Our target is a bacterial RNA 2',3'-cyclic phosphodiesterase: MEGTQLRVFVALEIPDEVREAIRSLIGQLEKNCRGARWAHVEGMHVTLKFIGEVPPERVGRIQAELAAVRSDQPVELSFRDVGFFPNERHPRVFWAGITSTPNLAELATEVERCMESLGIPREQRPFRPHLTLARFKSEEGLERLREALRNFKSLEFGSTRAREFHLYQSQLKPRGAEYTRLATFCFTPVKENPNSIKAGAT

We start from this nanobody, numbered sequentially along its chain: QGQLVESGGGLVQPGGSLRLSCADAGDLLNLIYRAWYRQAPGKERELVARIFRSGSIKYADFVKGRFTISRDNAKSTLYLQMNSLKPEDTAMYYCARRDLTSSSGAYWGQGTRVTVSA

Backbone model:
């Protein structure tokens, strides 16, 4: 038996407005493509780094490194439009797009460097922030989905100015992954900081 | 071109109640949310309450259970029940709506004035 491991990742939270806009879109589209596994909006995050499985005793060191991450400015994110990976013809993933100020990628790079210093491998894929809306096992219903998408001239889910990121635990359950916020880290200067690190905040 | 029409404002004593209404003939297909905002003289507009298409509701912290947002989709009407009114609640109150396909964000009515004074 392998000992207890925590599967953890670092992410930004999305605003309620964005979550609800995506819920509305998914609710309209899911009938068109029943072969897809549609995302649960409650678990949506903007992932900065998948850390992977770690022993529980390493979480404290991970938190200490993350607590040092800084950015001079908030990260501005705009959530808009949709697309497919790897392509529209034979997609595996249907996603909502994110545009941002350049410091989002810089933040992700800093988190990568901090985690690498603890022996956690760097992500090899380019940083391409997005929100997964669905995953496809087959092409059943894809043309209906494409037709439904043509009914939208443009899609605007909302925007935010992020000042903090979180360390999450992911737990695989029979009904899908569940996420628990282990800690919160403020990466920008604030006028009235409570002078404490928010460990275990939810 | 959607139009939002607020009504129900007026003068009321502290501790009193008012019910604001907003007529919104827009369809529900592209709706993300409807909301009430307010703007006091010399201040920036601020959120009061928001109701999403899903029925999920968010209130500003200052509301503290005194106001209730609700809707009647059959009548295409949004409501704000305001109880225990305070002089600080004096403002123009605006109905707002945000749709999935709107690139310009939320749009607004003309507002209805609420005055709370002795």
């Amino acid at each position: 038996m392998e000992g207890t491991q925590l599967r953890v990742f670092v992410a930004l939270e999305i605003p309620d407005e964005v979550r609800e806009a995506i819920r509305s879109l998914i609710g309209q589209l899911e009938k068109n493509c029943r072969g897809a596994r549609w995302a649960h909006v409650e678990g949506m995050h903007v992932t900065l780094k998948f850390i992977g499985e770690v022993p529980p005793e390493r979480v404290g060191r991970i938190q200490a490194e993350l607590a040092a991450v800084r950015s001079d400015q908030p990260v501005e994110l705009s959530f808009r439009d949709v697309g497919f990976f790897p392509n529209e013809r034979h997609p595996r993933v249907f996603w909502a797009g994110i545009t941002s100020t350049p410091n989002l990628a810089e933040l992700a790079t800093e988190v990568e460097r901090c985690m690498e210093s603890l022996g956690i491998p760097r992500e090899q894929r380019p940083f391409r922030p997005h929100l997964t809306l669905a995953r496809f096992k087959s092409e059943e219903g894809l043309e209906r989905l494409r037709e439904a998408l043509r009914n939208f001239k443009s899609l605007e889910f909302g925007s935010t100015r992020a000042r903090e990121f979180h360390l999450y635990q992911s737990q695989l359950k029979p009904r899908g992954a569940e996420y628990t916020r282990l800690a919160t880290f403020c990466f920008t200067p604030v006028k009235e900081n409570p002078n404490s690190i928010k460990a275990g905040a939810t | 071109q959607g139009q939002l029409v607020e009504s129900g404002g007026g003068l009321v004593q502290p501790g009193g109640s008012l019910r604001l209404s907003c007529a919104d003939a827009g369809d529900l297909l592209n709706l993300i949310y409807r909301a009430w905002y307010r703007q006091a003289p010399g201040k920036e507009r601020e959120l009061v309450a928001r109701i999403f298409r899903s029925g999920s509701i968010k209130y500003a912290d200052f509301v503290k259970g005194r106001f209730t947002i609700s809707r009647d989709n059959a009548k295409s009407t949004l409501y704000l029940q305001m109880n225990s009114l305070k002089p600080e609640d004096t403002a123009m109150y605006y109905c707002a709506r945000r749709d999935l396909t709107s690139s310009s964000g939320a749009y607004w009515g003309q507002g209805t004035r609420v005055t709370v004074s002795a």

Every structure and every shift in binding here is a computed prediction, not a measurement.

## Positions 31, 53 and 102

We begin with Leu31→Val/Arg53→Lys/Ser102→Phe in the binder. Arg53 hydrogen-bonds to target Ser24, Leu31 grazes that same serine, and Ser102 grazes target Glu156. The variant is predicted to bind about as strongly as the starting design, which remains our parent. Phe102 gains packing and a backbone hydrogen bond with target Ser154, but the hydrogen bonds from binder positions 29, 53 and 100 disappear. Gains and losses may simply cancel.

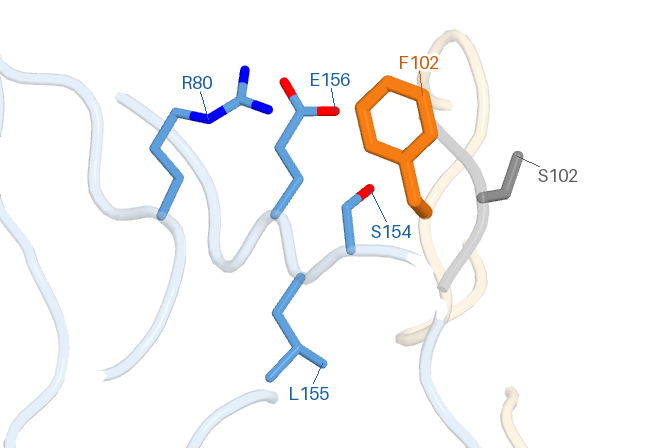
Ser102→Phe near target Ser154, Leu155 and Glu156, with the old side chain gray, the new one orange and target residues blue. Each close-up shows one of several predicted models, with close polar atoms joined by dashes; the text follows the consensus of the predictions, so the two can differ.

## Position 56

Next is Ser56→Lys, where the serine only brushes target Glu20. When this is modeled, the complex is stabilized, so we keep it. Lysine lies against Glu20 and forms a salt bridge with target Asp16. Its length and positive charge probably both suit this acidic patch.

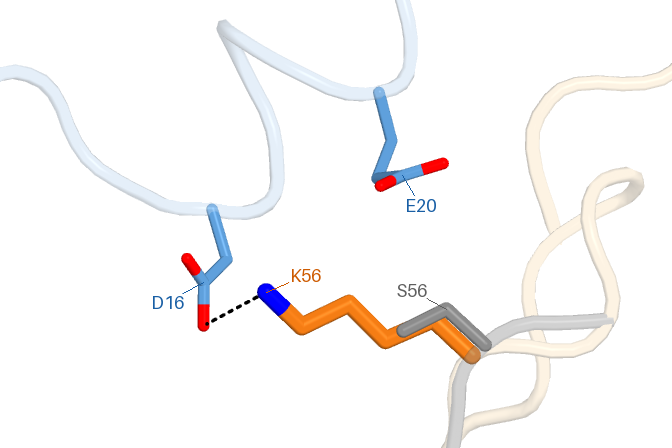
Ser56→Lys beside target Asp16 and Glu20.

## Positions 30 and 52

Now take Asn30→Gly/Phe52→Tyr. Asn30 skims target Gln28 and Phe152, while Phe52 rests on target Glu17 and Glu20. With these changes, engagement is expected to be enhanced, and both carry forward. The Gly30 backbone hydrogen-bonds to target Gln28, and Tyr52 keeps the old ring's contacts. Glycine may let the loop settle closer, though we can't separate the two changes.

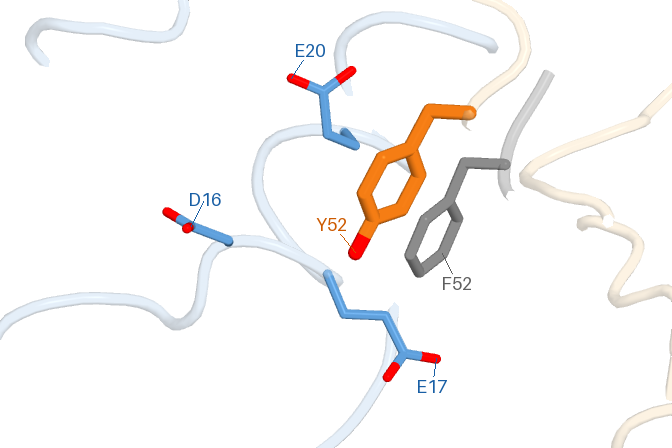
Phe52→Tyr with target Asp16, Glu17 and Glu20.

## Positions 30, 50 and 100

Consider Gly30→Asp/Arg50→Thr/Leu100→Phe. Gly30 bonds to target Gln28, and Arg50 forms a salt bridge with target Glu17. Leu100 nestles among target Ala21, Leu25, Leu155 and Phe157, its backbone bonded to that of Glu156. Predicted association is strongly disfavored relative to the parent, which we retain. The variant can't be placed reliably on the target, so crowding by phenylalanine or loss of the salt bridge are only guesses.

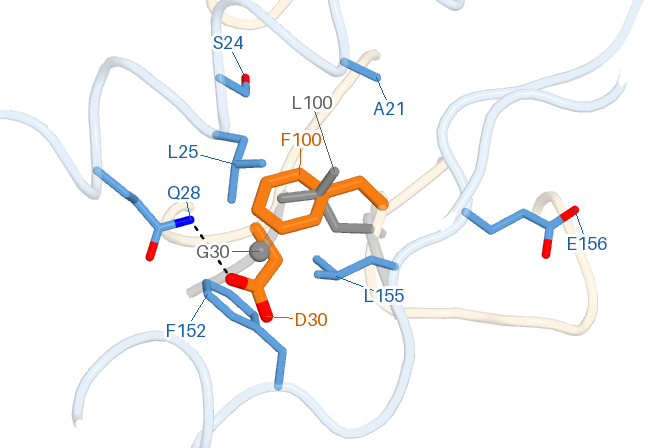
Leu100→Phe and Gly30→Asp near target Ala21, Leu25, Gln28, Phe152 and Leu155.

## Positions 52 and 98

In Tyr52→Asn/Arg98→Lys, we replace the ring lying on target Glu17 and Glu20, and an arginine that pairs with Glu17 and bonds to the target's Glu156 backbone. The prediction is sharply reduced affinity, so the parent stays. Asn52 hydrogen-bonds to Glu20, but Lys98 hardly reaches Glu17, and binder Ser54 and Lys56 lose their holds. New contacts elsewhere apparently can't make up for this rearrangement.

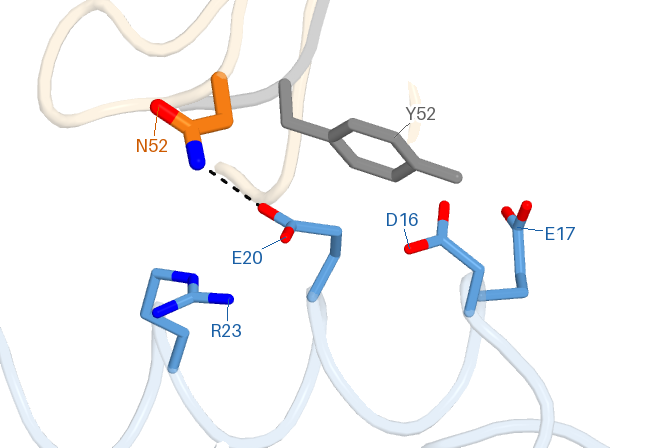
Tyr52→Asn with target Asp16, Glu17, Glu20 and Arg23.

## Positions 53, 99 and 104

We turn to Arg53→Trp/Asp99→Leu/Ser104→Gly. Arg53 now leans on target Gln28, and the other two have no lasting target contact. This variant is predicted to be the stronger binder and becomes the parent. Trp53 spreads across target Ser24, Gly27 and Gln28, while Leu99 and Gly104 stay unengaged. Target Gly27, lacking a side chain, plausibly leaves room on the helix for a broad ring, although the other changes may contribute.

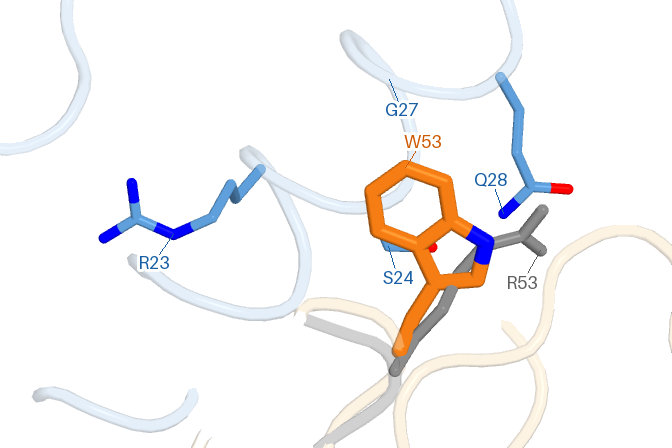
Arg53→Trp with target Arg23, Ser24, Gly27 and Gln28.

## Positions 28, 57 and 106

Leu28→Met/Ile57→Leu/Ala106→Pro alters three binder residues that make no consistent contact with the target. The modeled complex is stabilized, and we keep all three. The new residues don't engage the target either, so contacts can't explain the gain. Proline might help shape its loop, but that is speculation.

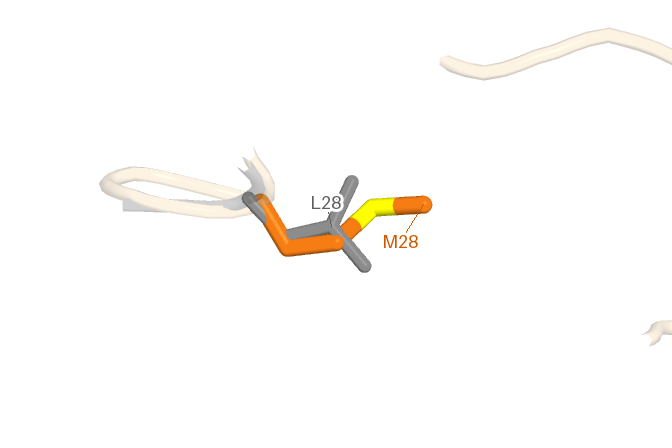
Leu28→Met, with no target residue near enough to draw.

## Positions 30, 53 and 56

What about Gly30→Asn/Trp53→Tyr/Lys56→Ser? Gly30 bonds to target Gln28, Trp53 covers the helix, and Lys56 rests on target Glu20, by now without its salt bridge. Engagement is expected to be severely impaired, and the parent stands. Asn30 trades the Gln28 bond for contact with target Phe152, Tyr53 misses target Gly27, and Ser56 hydrogen-bonds to Glu20. Binder Leu29 also leaves target Asn151 and Phe152, so several losses probably add up.

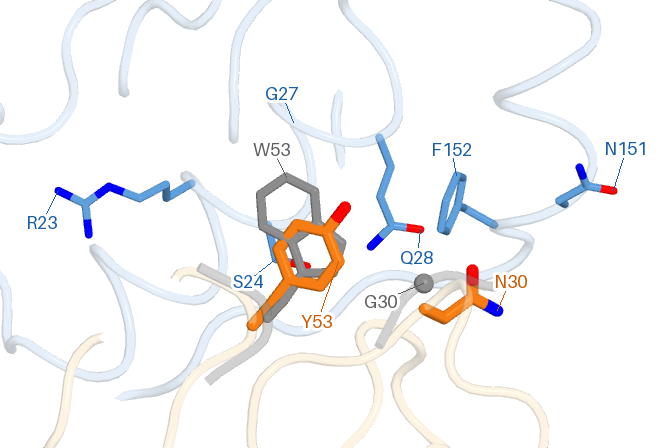
Trp53→Tyr and Gly30→Asn near target Ser24, Gly27, Gln28, Asn151 and Phe152.

## Position 52

Tyr52→Glu replaces just the ring resting on target Glu20. Computed association is heavily disfavored, so tyrosine stays. Glu52 puts a negative charge beside Glu20, which also loses its contacts with binder Ser54 and Lys56. Repulsion likely compounds the loss of the ring.

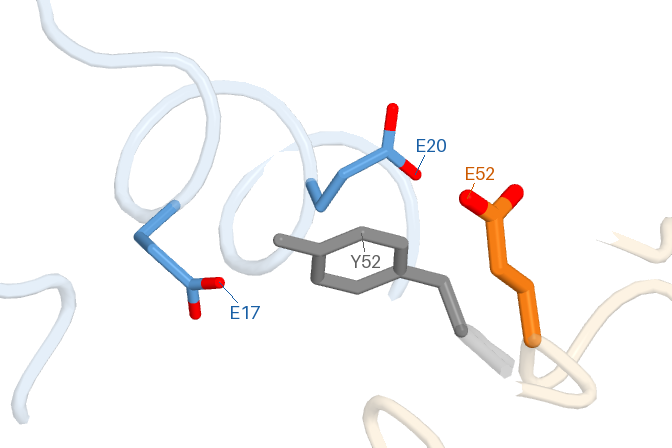
Tyr52→Glu beside target Glu17 and Glu20.

## Positions 33, 52 and 54

Here we have Tyr33→Asn/Tyr52→Asn/Ser54→Asn. Tyr33 brushes target Glu17, while Tyr52 lies on target Glu20 and Ser54 hydrogen-bonds to it. The prediction is a large drop in affinity, and nothing is kept. With no dependable arrangement of the complex, we can only suspect a weakened hold around Glu20.

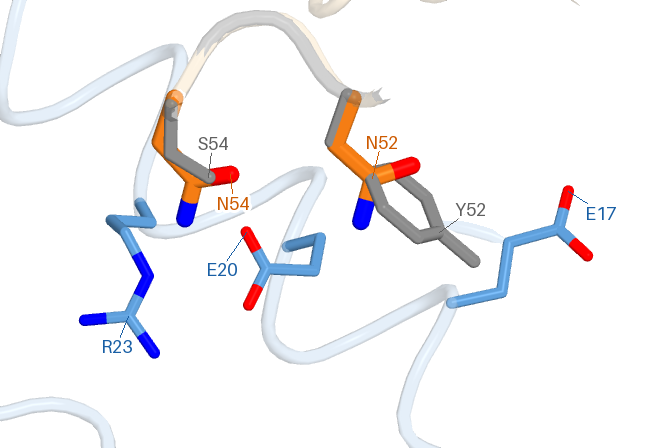
Ser54→Asn and Tyr52→Asn laid onto the parent's pose, near target Glu17, Glu20 and Arg23.

## Positions 28, 103 and 105

In Met28→Leu/Ser103→Gly/Gly105→Lys, none of the old residues touches the target steadily. The variant is predicted to be neither clearly stronger nor weaker, so the parent remains. Only Gly103 reaches the target, grazing Glu156. Binder Arg98 regains its salt bridge to target Glu17, and Leu100 its contact with target Leu155, without evident benefit.

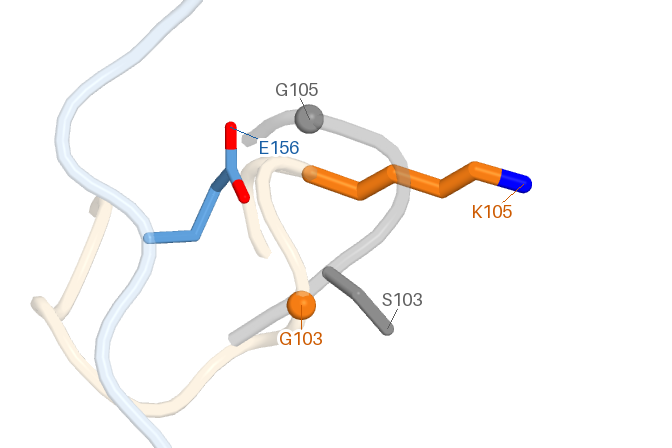
Ser103→Gly and Gly105→Lys with target Glu156.

## Position 53

Now look at Trp53→Tyr alone, where tryptophan covers target Ser24, Gly27 and Gln28. When this is modeled, the complex is destabilized, so we retain tryptophan. Tyrosine touches the same residues, and the binder's Leu31 backbone gains a hydrogen bond to Gln28. The contacts alone don't explain the loss; perhaps the larger ring covers that surface more fully.

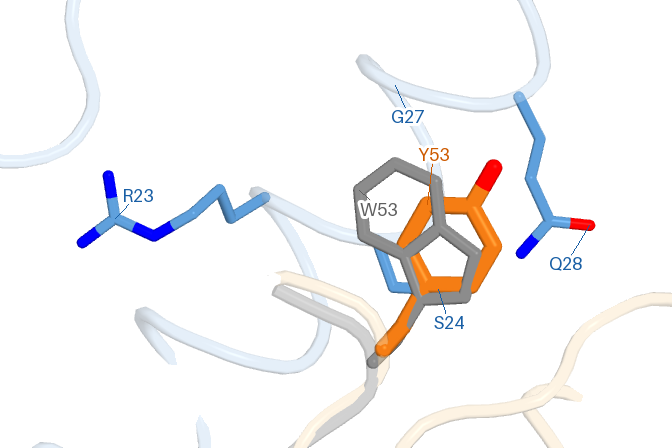
Trp53→Tyr with target Arg23, Ser24, Gly27 and Gln28.

## Positions 53 and 102

Trp53→Tyr/Ser102→Gly pairs that change on the helix with one at a serine skimming target Glu156. Engagement is expected to be impaired, and the parent holds. Both new residues keep the old contacts, and contacts gained by binder Leu31, Arg98 and Leu100 bring no rescue. The smaller ring is again the likely cause.

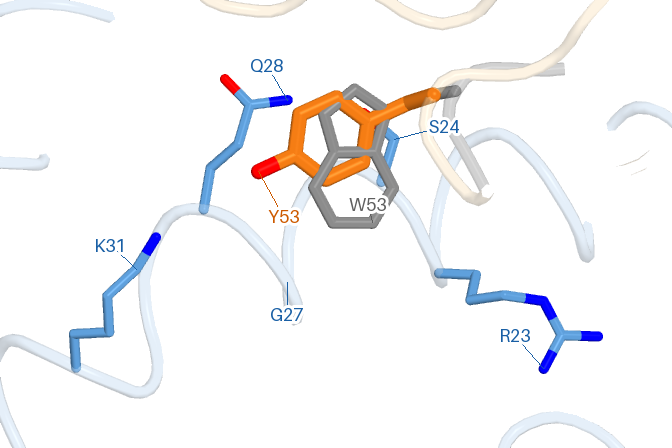
Trp53→Tyr with target Arg23, Ser24, Gly27, Gln28 and Lys31.

## Positions 100 and 104

Next comes Leu100→Val/Gly104→Val. Leu100 sits against target Ala21, Leu25 and Phe157, while Gly104 has no regular partner. Predicted association is disfavored, so neither change is adopted. Val100 keeps the backbone bond to target Glu156 but shifts its packing to Phe152 and Leu155, and Val104 stays unengaged. Valine may be too short for leucine's niche, though losing the flexible glycine could also matter.

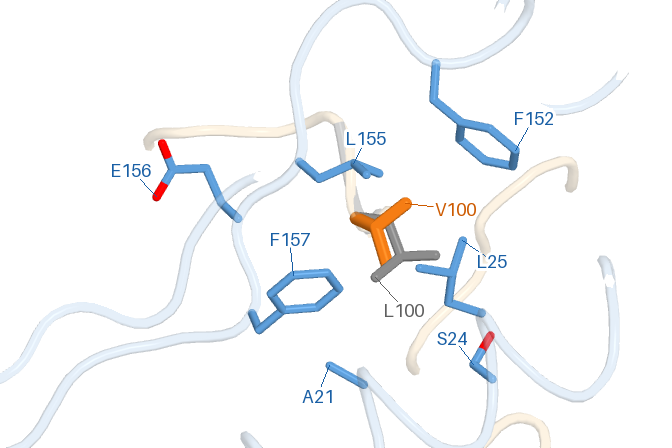
Leu100→Val among target Ala21, Leu25, Phe152, Leu155, Glu156 and Phe157.

## Positions 30, 33 and 103

Take Gly30→Thr/Tyr33→Arg/Ser103→Lys. Gly30 bonds to target Gln28, Tyr33 grazes target Glu17, and Ser103 has no lasting contact. The prediction is greatly reduced affinity, so we keep the parent. Binder Arg33 and Arg98 both form salt bridges with Glu17, while Lys103 stays unengaged. But Thr30 gives up the Gln28 bond and meets target Phe152, and binder Leu29 loses target Asn151. This echoes asparagine at position 30, suggesting that a side chain there displaces the loop.

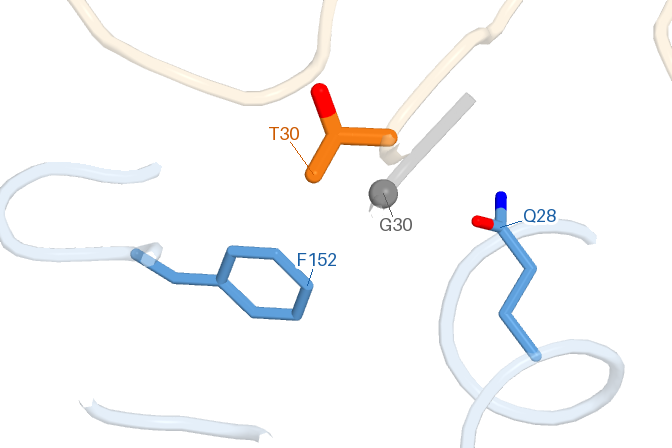
Gly30→Thr near target Gln28 and Phe152.

## What this target wants

Our best design, predicted to bind far better than the start, is: QGQLVESGGGLVQPGGSLRLSCADAGDMLGLIYRAWYRQAPGKERELVARIYWSGKLKYADFVKGRFTISRDNAKSTLYLQMNSLKPEDTAMYYCARRLLTSSGGPYWGQGTRVTVSA

It carries Leu28→Met/Asn30→Gly/Phe52→Tyr/Arg53→Trp/Ser56→Lys/Ile57→Leu/Asp99→Leu/Ser104→Gly/Ala106→Pro.

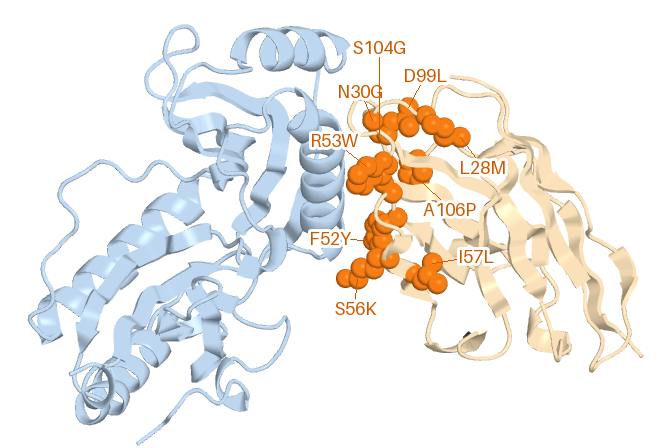
The final complex, with the target pale blue, the binder pale orange and side chains that differ from the start as orange spheres.

At the target's acidic patch of Asp16, Glu17 and Glu20, the predictions favor a binder with an aromatic ring at 52, a hydrogen-bonding serine at 54, and long, positive side chains at 50 and 56. Of these, Tyr52 and Lys56 are supported by single changes. Farther along the helix, they favor tryptophan at 53 and, less certainly, glycine at 30, its backbone bonded to target Gln28.

On the neighboring hydrophobic surface, they favor leucine at 100, fitted against target Ala21, Leu25 and Phe157. Binder Leu29 and Thr101 cover target Phe152, while Arg98 and the Leu100 backbone hold the backbone of target Glu156.

The predictions disfavor a negative charge at 52 and a smaller ring at 53. From combined changes only, they also argue against asparagine at 52, a side chain at 30, lysine at 98 and resizing Leu100. Extra salt bridges alone don't guarantee better predicted binding.